A phenylalanine set in a loop, directly after a proline, is the most distinctive residue of the binding site on this target, a bacterial NUDIX hydrolase. The site also takes in a loop rich in proline and glycine and a largely polar stretch further along the chain.

Target sequence: MHAQPKLTVDAVVFDGEDRLLLIKRKSAPFKGYYALPGGFVEVGETVEQAACRELMEETGVTAKKPQLVGIYSAPGRDPRGHVVSIAFLMELTKATAKAGDDAAAAEFVTDWRSKQLAFDHNKIVSDAVALRRERRK

The starting design is a 66-residue minibinder that meets the target with its N-terminal loop and its first two helices.

Starting sequence: QYFLGLTDEELGEFLLPIAIDYVKEEGPDPEKMKTRFKYMANYVKDKKIAEKYINKFNEEVDKLAQ

Predicted complex (target, then binder):
């Protein structure tokens, strides 16, 4: 009776050399594609806390000052089912990227603009870039 | 831009194998998988092209489900 969308977060983190932190997916859908670090929100945490937690778990990277990029809620954005993502632009605090158990690799990627990312992550990154430019002025 | 400037046909060609790979890993529950792909196909703006890929997906799911 009460099927509900699932809630996830995604983190956008740039380093000082304009590289984007990405993971490589180990499983379908989008197996082998780069994706933003992220995952499901757990009961008992805020979406900001979830973004920080998933970032650390998947990449070993820490970041701060999560800034809302947007809410990505198209019903077809995730082949696994109805999934909503809340995306954050975050400031890197420690840059020791290390792949977690659920990712094939974590790395700061130079040519991210030309990569076809998983899901709707190219849109998320595009929106985050626009937000980043506004903040730097 | 969701898919780096892909045309509708290119987007259908991009999404179809991604969705089929998921069906192969999870199992072909046809009613569920067909419904999900219809939502994915909303990214394809031309309705004739979207229907082409929906039909291709549905045929493949039916084959996998026997």

Nothing here is measured in a laboratory: structures and effects alike are computed predictions. Each candidate makes two substitutions in the working design, the best binder so far, and is compared with it. Target residues are identified as such, and all others belong to the binder.

## Candidate 1: F3I and E25V

Binding under F3I and E25V is predicted to be severely impaired. In the working design, the backbone of loop residue F3 hydrogen-bonds to target Q116, while E25 in helix 1 rests against target A28 and bonds to its backbone. Valine has no polar side chain for such a bond, but the variant cannot be placed reliably, so the cause is uncertain.

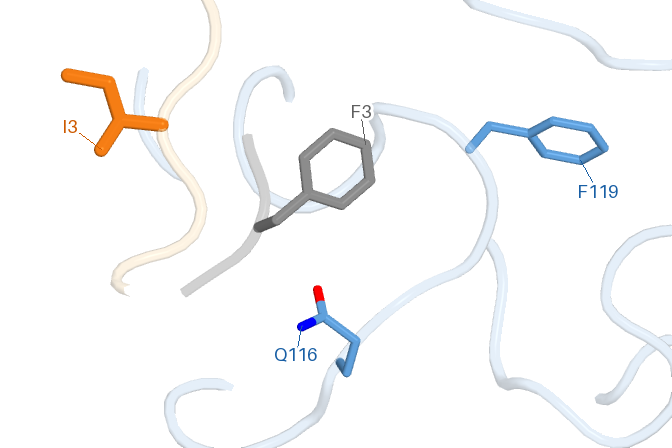
F3I near target Q116 and F119, with the variant overlaid on the earlier pose, the old side chain in gray, the new in orange and target residues in blue. Throughout, dashed lines are the polar contacts of just the one model drawn; only those that persist from model to model count as bonds in the text.

## Candidate 2: F3Q and Y22D

The F3Q and Y22D variant's modelled grip is far looser than before. The ring of Y22, in helix 1, spans two target loops, touching A28 and P29 in one and P79 and R80 in the other. A short, charged aspartate probably cannot cover that surface, although no dependable pose emerges to confirm this.

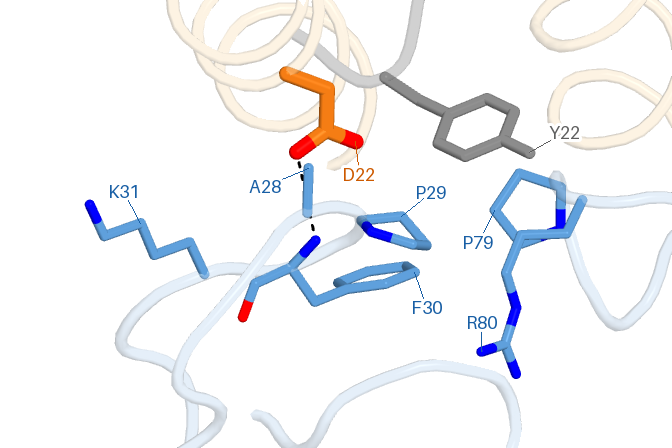
Y22D among target A28, P29, P79 and R80.

## Candidate 3: F3V and Y22I

Consider F3V with Y22I. The pair is predicted to hurt binding greatly, and the binder's placement is again unresolved. Isoleucine keeps position 22 hydrophobic but lacks the flat face that tyrosine offers the target's prolines. Hydrophobicity alone may therefore be insufficient, though F3V could also be responsible.

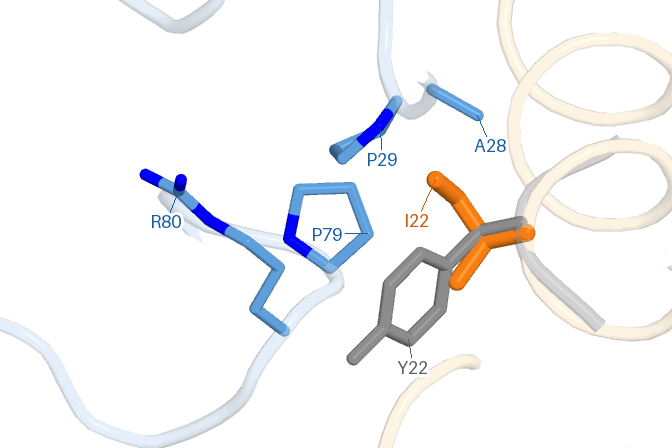
Y22I overlaid on the earlier pose, with target A28, P29, P79 and R80.

## Candidate 4: L6F and I18Y

Under L6F and I18Y, computed binding is sharply impaired. Loop residue L6 only grazes target Q116, whereas I18 in helix 1 sits against target F30 and Y33. Both replacements add bulk, and crowding is plausible, but the variant yields no trustworthy arrangement in which to check it.

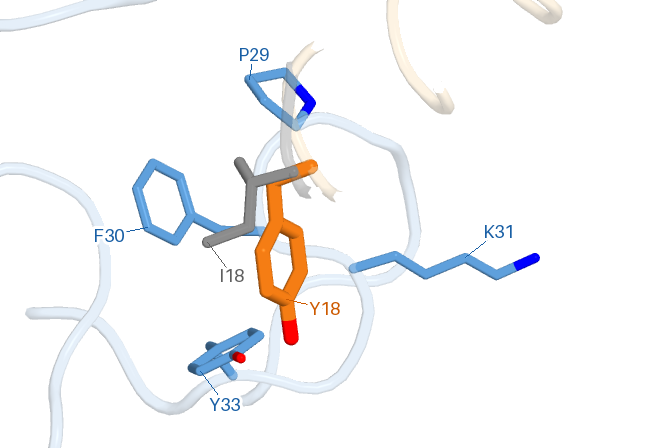
I18Y superimposed on the earlier pose, beside target F30 and Y33.

## Candidate 5: Q1M and L4V

With Q1M and L4V, the predicted grip is much looser. Position 1 skims target N122 and K123 with either side chain. L4 lies against target K115, Q116 and N122, and valine exchanges that packing for a backbone hydrogen bond to Q116, while F3 loses its own. The shorter side chain may anchor the loop poorly, a loss that a new contact between I18 and target P29 does not offset.

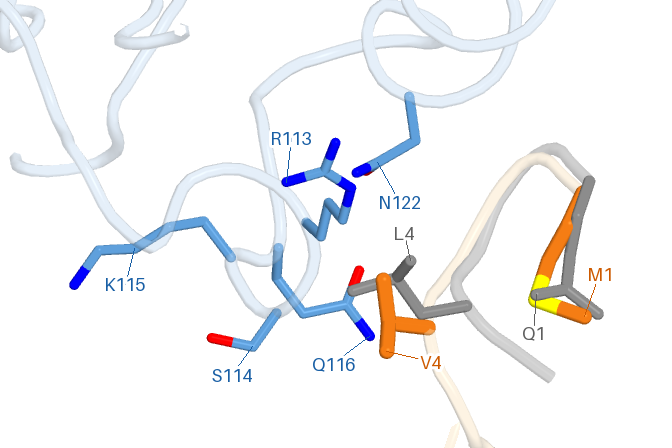
L4V and Q1M with target K115, Q116 and N122.

## Candidate 6: Y2P and R36Q

The next pair is Y2P and R36Q. It helps predicted binding greatly, and both substitutions enter the working design. R36, in helix 2, lies against target R80 and G81 and bonds to the backbone of the former. Glutamine instead hydrogen-bonds to the backbone of target P75, D78 and G81 and fits against P79 and G81. Its neutral amide, both donor and acceptor, appears well suited to this loop.

Proline keeps Y2's contact with target D120 but not with K123, and F3's bond to target Q116 disappears. The new network is an attractive explanation, but proline may also help by stiffening the binder's loop, and the two effects cannot be separated.

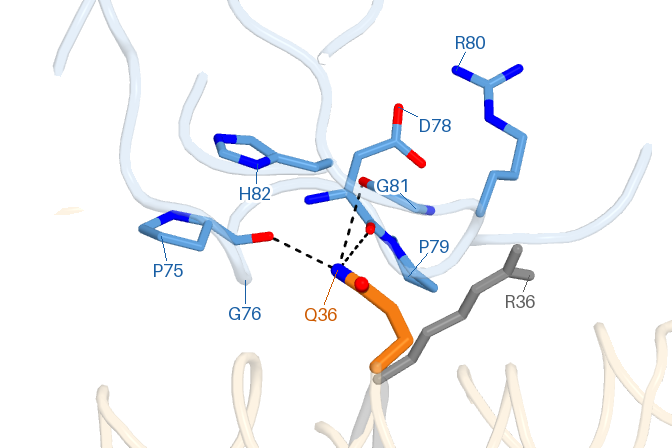
R36Q against target P75, D78, P79, R80 and G81.

## Candidate 7: F14I and Y43E

Binding under F14I and Y43E is predicted to be impaired. F14 in helix 1 contacts target F30, Y33 and Q116, whereas isoleucine scarcely reaches Y33. In helix 2, Y43 leans on target R77, but glutamate forms no salt bridge there and merely brushes target A74. Lost aromatic packing is a likely cost at either position.

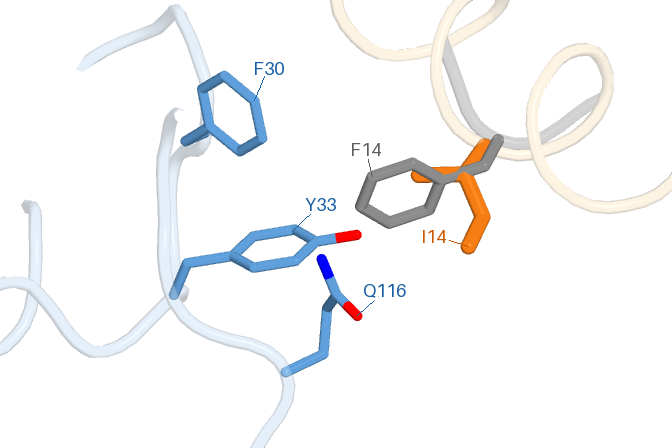
F14I beside target F30, Y33 and Q116.

## Candidate 8: E25R and Y39F

The E25R and Y39F variant's computed grip is far looser, with no reliable pose. Arginine reverses the charge beside target A28, where nearby target K31 might repel it. Phenylalanine removes the hydroxyl from Y39, the helix 2 residue resting on target P75. Either change could contribute.

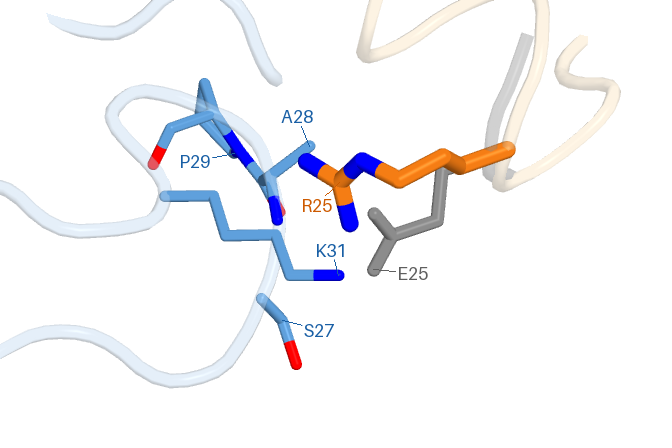
E25R overlaid on the earlier pose, near target A28 and K31.

## Candidate 9: Y39T and M40I

Take Y39T with M40I. Together they are expected to hurt binding severely. Threonine leaves target P75 to touch P79 and bond to the backbone of G76. Isoleucine makes no lasting contact, where M40 covered target G76 and P79. Q36 also loses its bonds to target P75 and D78, gaining one to P79. These β-branched residues may seat helix 2 less well, despite new contacts from F3 and T35.

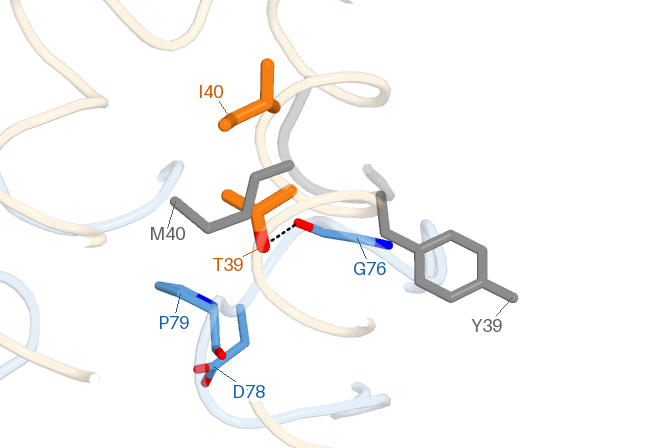
Y39T and M40I near target G76, D78 and P79, with the old binder overlaid on the new pose.

## Candidate 10: L4I and P17K

Under L4I and P17K, predicted binding is improved, and both are carried forward. By this stage L4 has a backbone hydrogen bond to target Q116. Isoleucine keeps that bond and the contact with target N122 but no longer packs against Q116, which gains a bond from the backbone of the binder's P2.

Position 17 has no persistent target contact before or after. Removing a proline may regularize helix 1, and isoleucine may position the loop better, but neither can be credited alone.

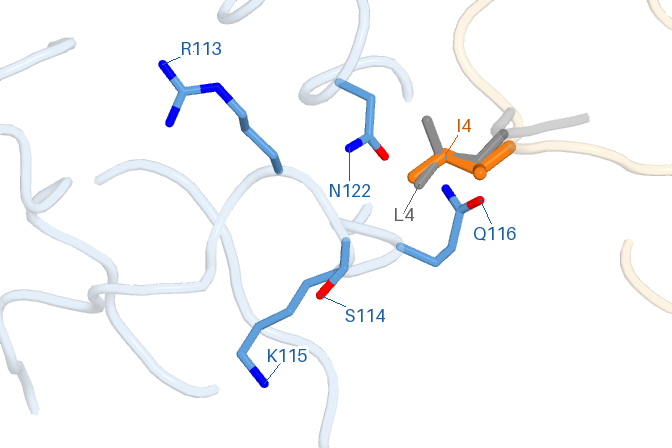
L4I with target K115, Q116 and N122.

## Candidate 11: F3P and M33F

With F3P and M33F, the modelled grip is looser than before. Proline presses on target Q116, which F3 only grazed, but P2 and I4 lose their backbone bonds to it, and P2 leaves target D120. In helix 2, phenylalanine retains little of M33's contact with target P79. Consecutive prolines may hold the binder's loop in an unfavorable shape.

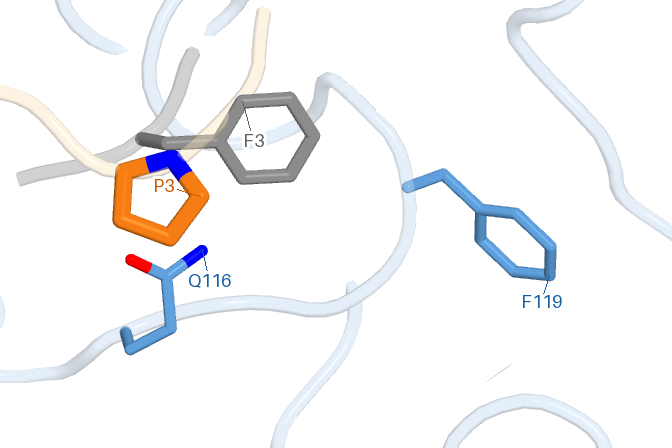
F3P beside target Q116 and F119.

## Candidate 12: I4V and I18E

Consider next I4V and I18E, which hurt predicted binding. Valine retains the contacts of I4. Glutamate stays against target F30 and bonds to its backbone but gives up target Y33, while F14 loses target Q116 and M33 loses target P79. A hydrogen bond may be poor compensation for placing a charge on an aromatic patch.

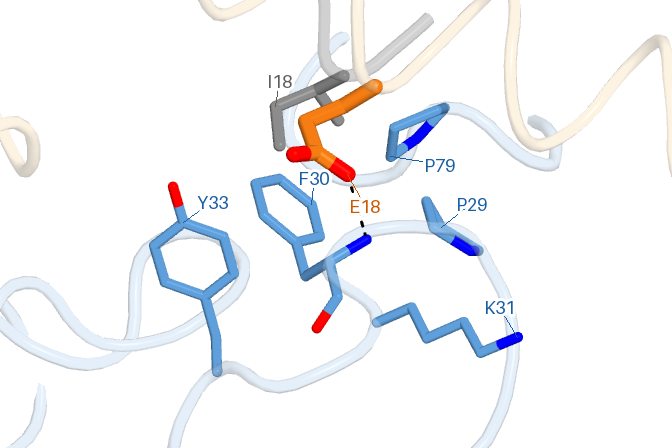
I18E with target P29, F30 and Y33.

## Candidate 13: F3S and E25D

Computed binding under F3S and E25D is impaired. In the current working design, E25 forms a salt bridge with target K31 as well as its bond to the backbone of target A28. Aspartate still touches that alanine but makes neither polar interaction, presumably because it is too short. Position 3 remains marginal as serine, though P2 loses target D120.

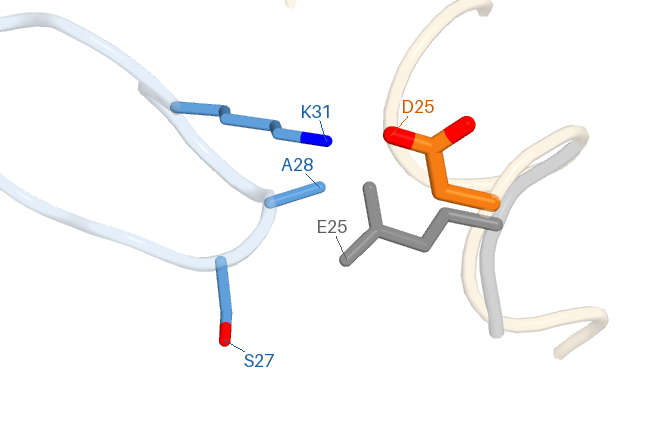
E25D near target S27, A28 and K31.

## Candidate 14: P2Q and D21V

The P2Q and D21V variant's predicted grip is much looser. Glutamine keeps proline's interactions with target Q116 and D120 and adds K123, while position 21 in helix 1 remains at the fringe of target A28. Y22 replaces M33 against target P79. These contacts do not explain so large a loss.

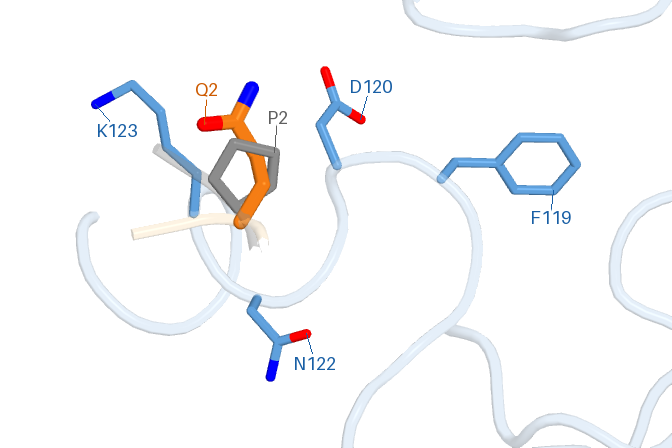
P2Q beside target D120, N122 and K123.

## Candidate 15: F3Q and Q36E

We turn to F3Q with Q36E. The pair greatly hurts modelled binding. Glutamine at position 3 settles against target Q116, but E36 loses all the hydrogen bonds of Q36 and keeps only its packing against target G81. P2, F14 and M33 also shed contacts. A charged carboxylate cannot donate hydrogen bonds to backbone carbonyls, which plausibly explains the lost network.

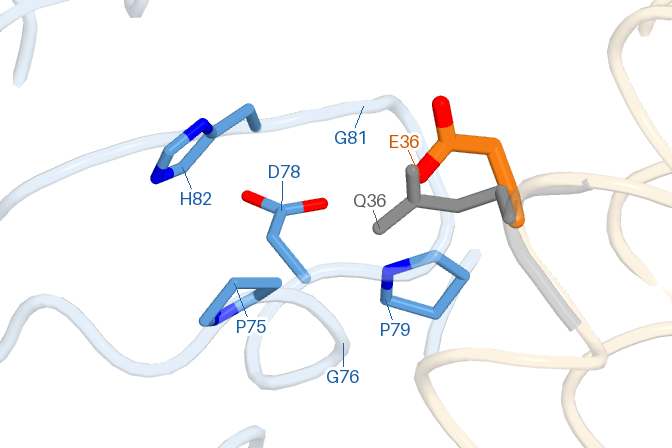
Q36E against target P75, D78, P79 and G81.

## Candidate 16: Y39E and M40E

Binding under Y39E and M40E is expected to be severely impaired. The original side chains cover target P75, G76 and P79, and the variant finds no well-defined placement. Adjacent carboxylates are probably costly to bury against these nonpolar residues, particularly near target D78.

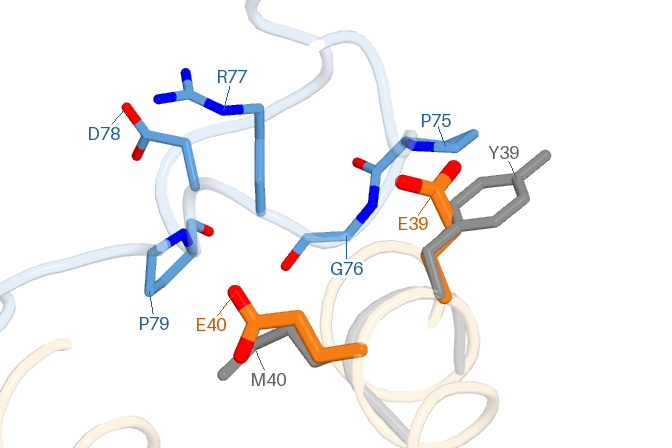
Y39E and M40E overlaid on the earlier pose, along target P75 to P79.

## Candidate 17: F3W and E25R

With F3W and E25R, the computed grip is far looser. Tryptophan makes fuller contact with target F119, while arginine retains the interactions with target A28 but forfeits the salt bridge to K31. The binder shifts, and P2, Y22 and M33 lose contacts with target Q116, A28 and P79, respectively. Charge repulsion, added bulk or both may be responsible.

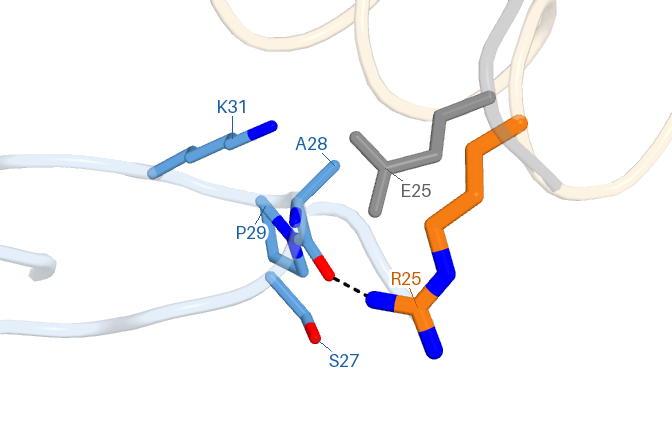
E25R with target S27, A28, P29 and K31.

## Candidate 18: Y22W and E25H

Now take Y22W and E25H. They leave predicted binding about unchanged and are not adopted. Tryptophan keeps tyrosine's contacts with target A28, P29 and R80 and adds P79. Histidine rests on target A28 without glutamate's hydrogen bond or salt bridge, while P2 loses its bond to target Q116 and M33 leaves target P79. The larger ring may offset these losses, or each change may matter little.

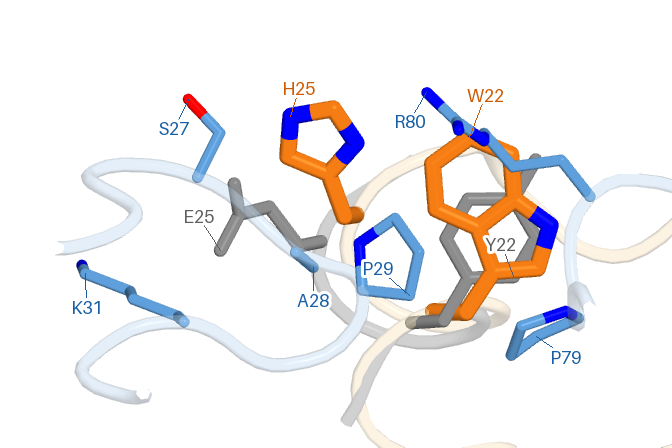
Y22W and E25H among target A28, P29, K31, P79 and R80.

## Candidate 19: F14L and E25Y

Under F14L and E25Y, predicted binding is impaired. Leucine only brushes target Y33, where F14 engages target F30, Y33 and Q116. Tyrosine touches target A28 without glutamate's polar interactions. The resemblance to F14I suggests that position 14 needs a ring, although neither replacement is tested alone.

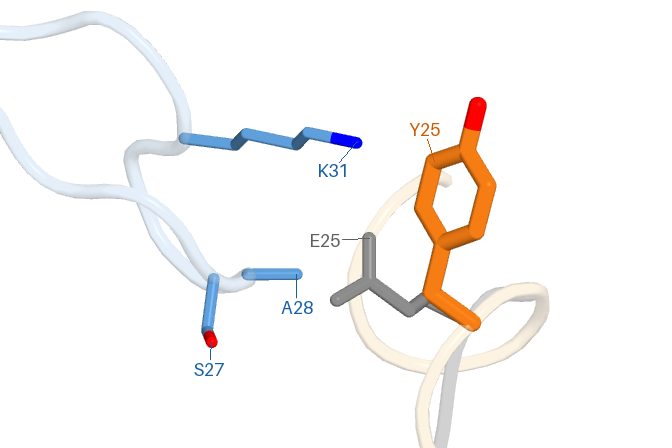
E25Y beside target S27, A28 and K31.

## The resulting design and the demands of the site

The best design overall is candidate 10, which carries Y2P, L4I, P17K and R36Q and is predicted to bind far better than the start, with a confidently modelled interface.

Final sequence: QPFIGLTDEELGEFLLKIAIDYVKEEGPDPEKMKTQFKYMANYVKDKKIAEKYINKFNEEVDKLAQ

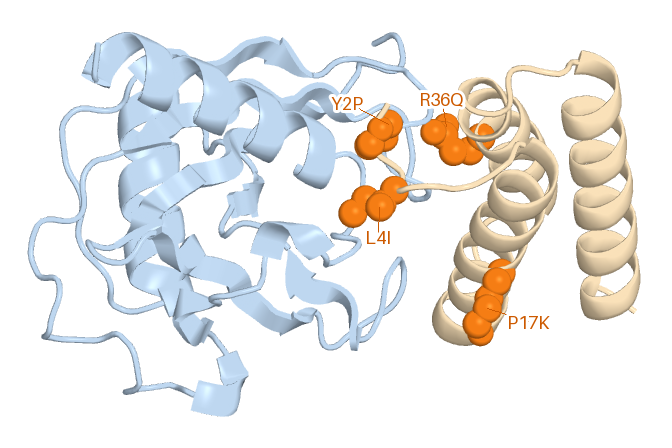
The final complex, with the target in pale blue, the binder in pale orange and side chains that differ from the start as orange spheres.

Because substitutions come in pairs, preferences at single positions remain inferences. On helix 2, the predictions favor a neutral amide, Q36, to bond with the backbone of target P75, D78 and G81. Around it, flexible M33 and M40 and aromatic Y39 and Y43 cover the same target loop.

On helix 1, they favor aromatic F14 and aliphatic I18 against target F30 and Y33, and a ring at position 22, tyrosine or perhaps tryptophan, across target A28, P29 and R80. Glutamate at position 25 reaches both target A28 and K31, although histidine is tolerated alongside W22. In the N-terminal loop, they favor P2 and I4, which present backbone groups to target Q116 and side chains to target D120 and N122.

The predictions argue against acidic residues at positions 18, 22, 36, 39, 40 and 43, smaller aliphatic residues at 14 and 22, valine at 4, arginine at 25 and paired β-branched residues at 39 and 40. They also favor retaining F3: its final contacts are slight, yet every candidate that replaces it fares worse.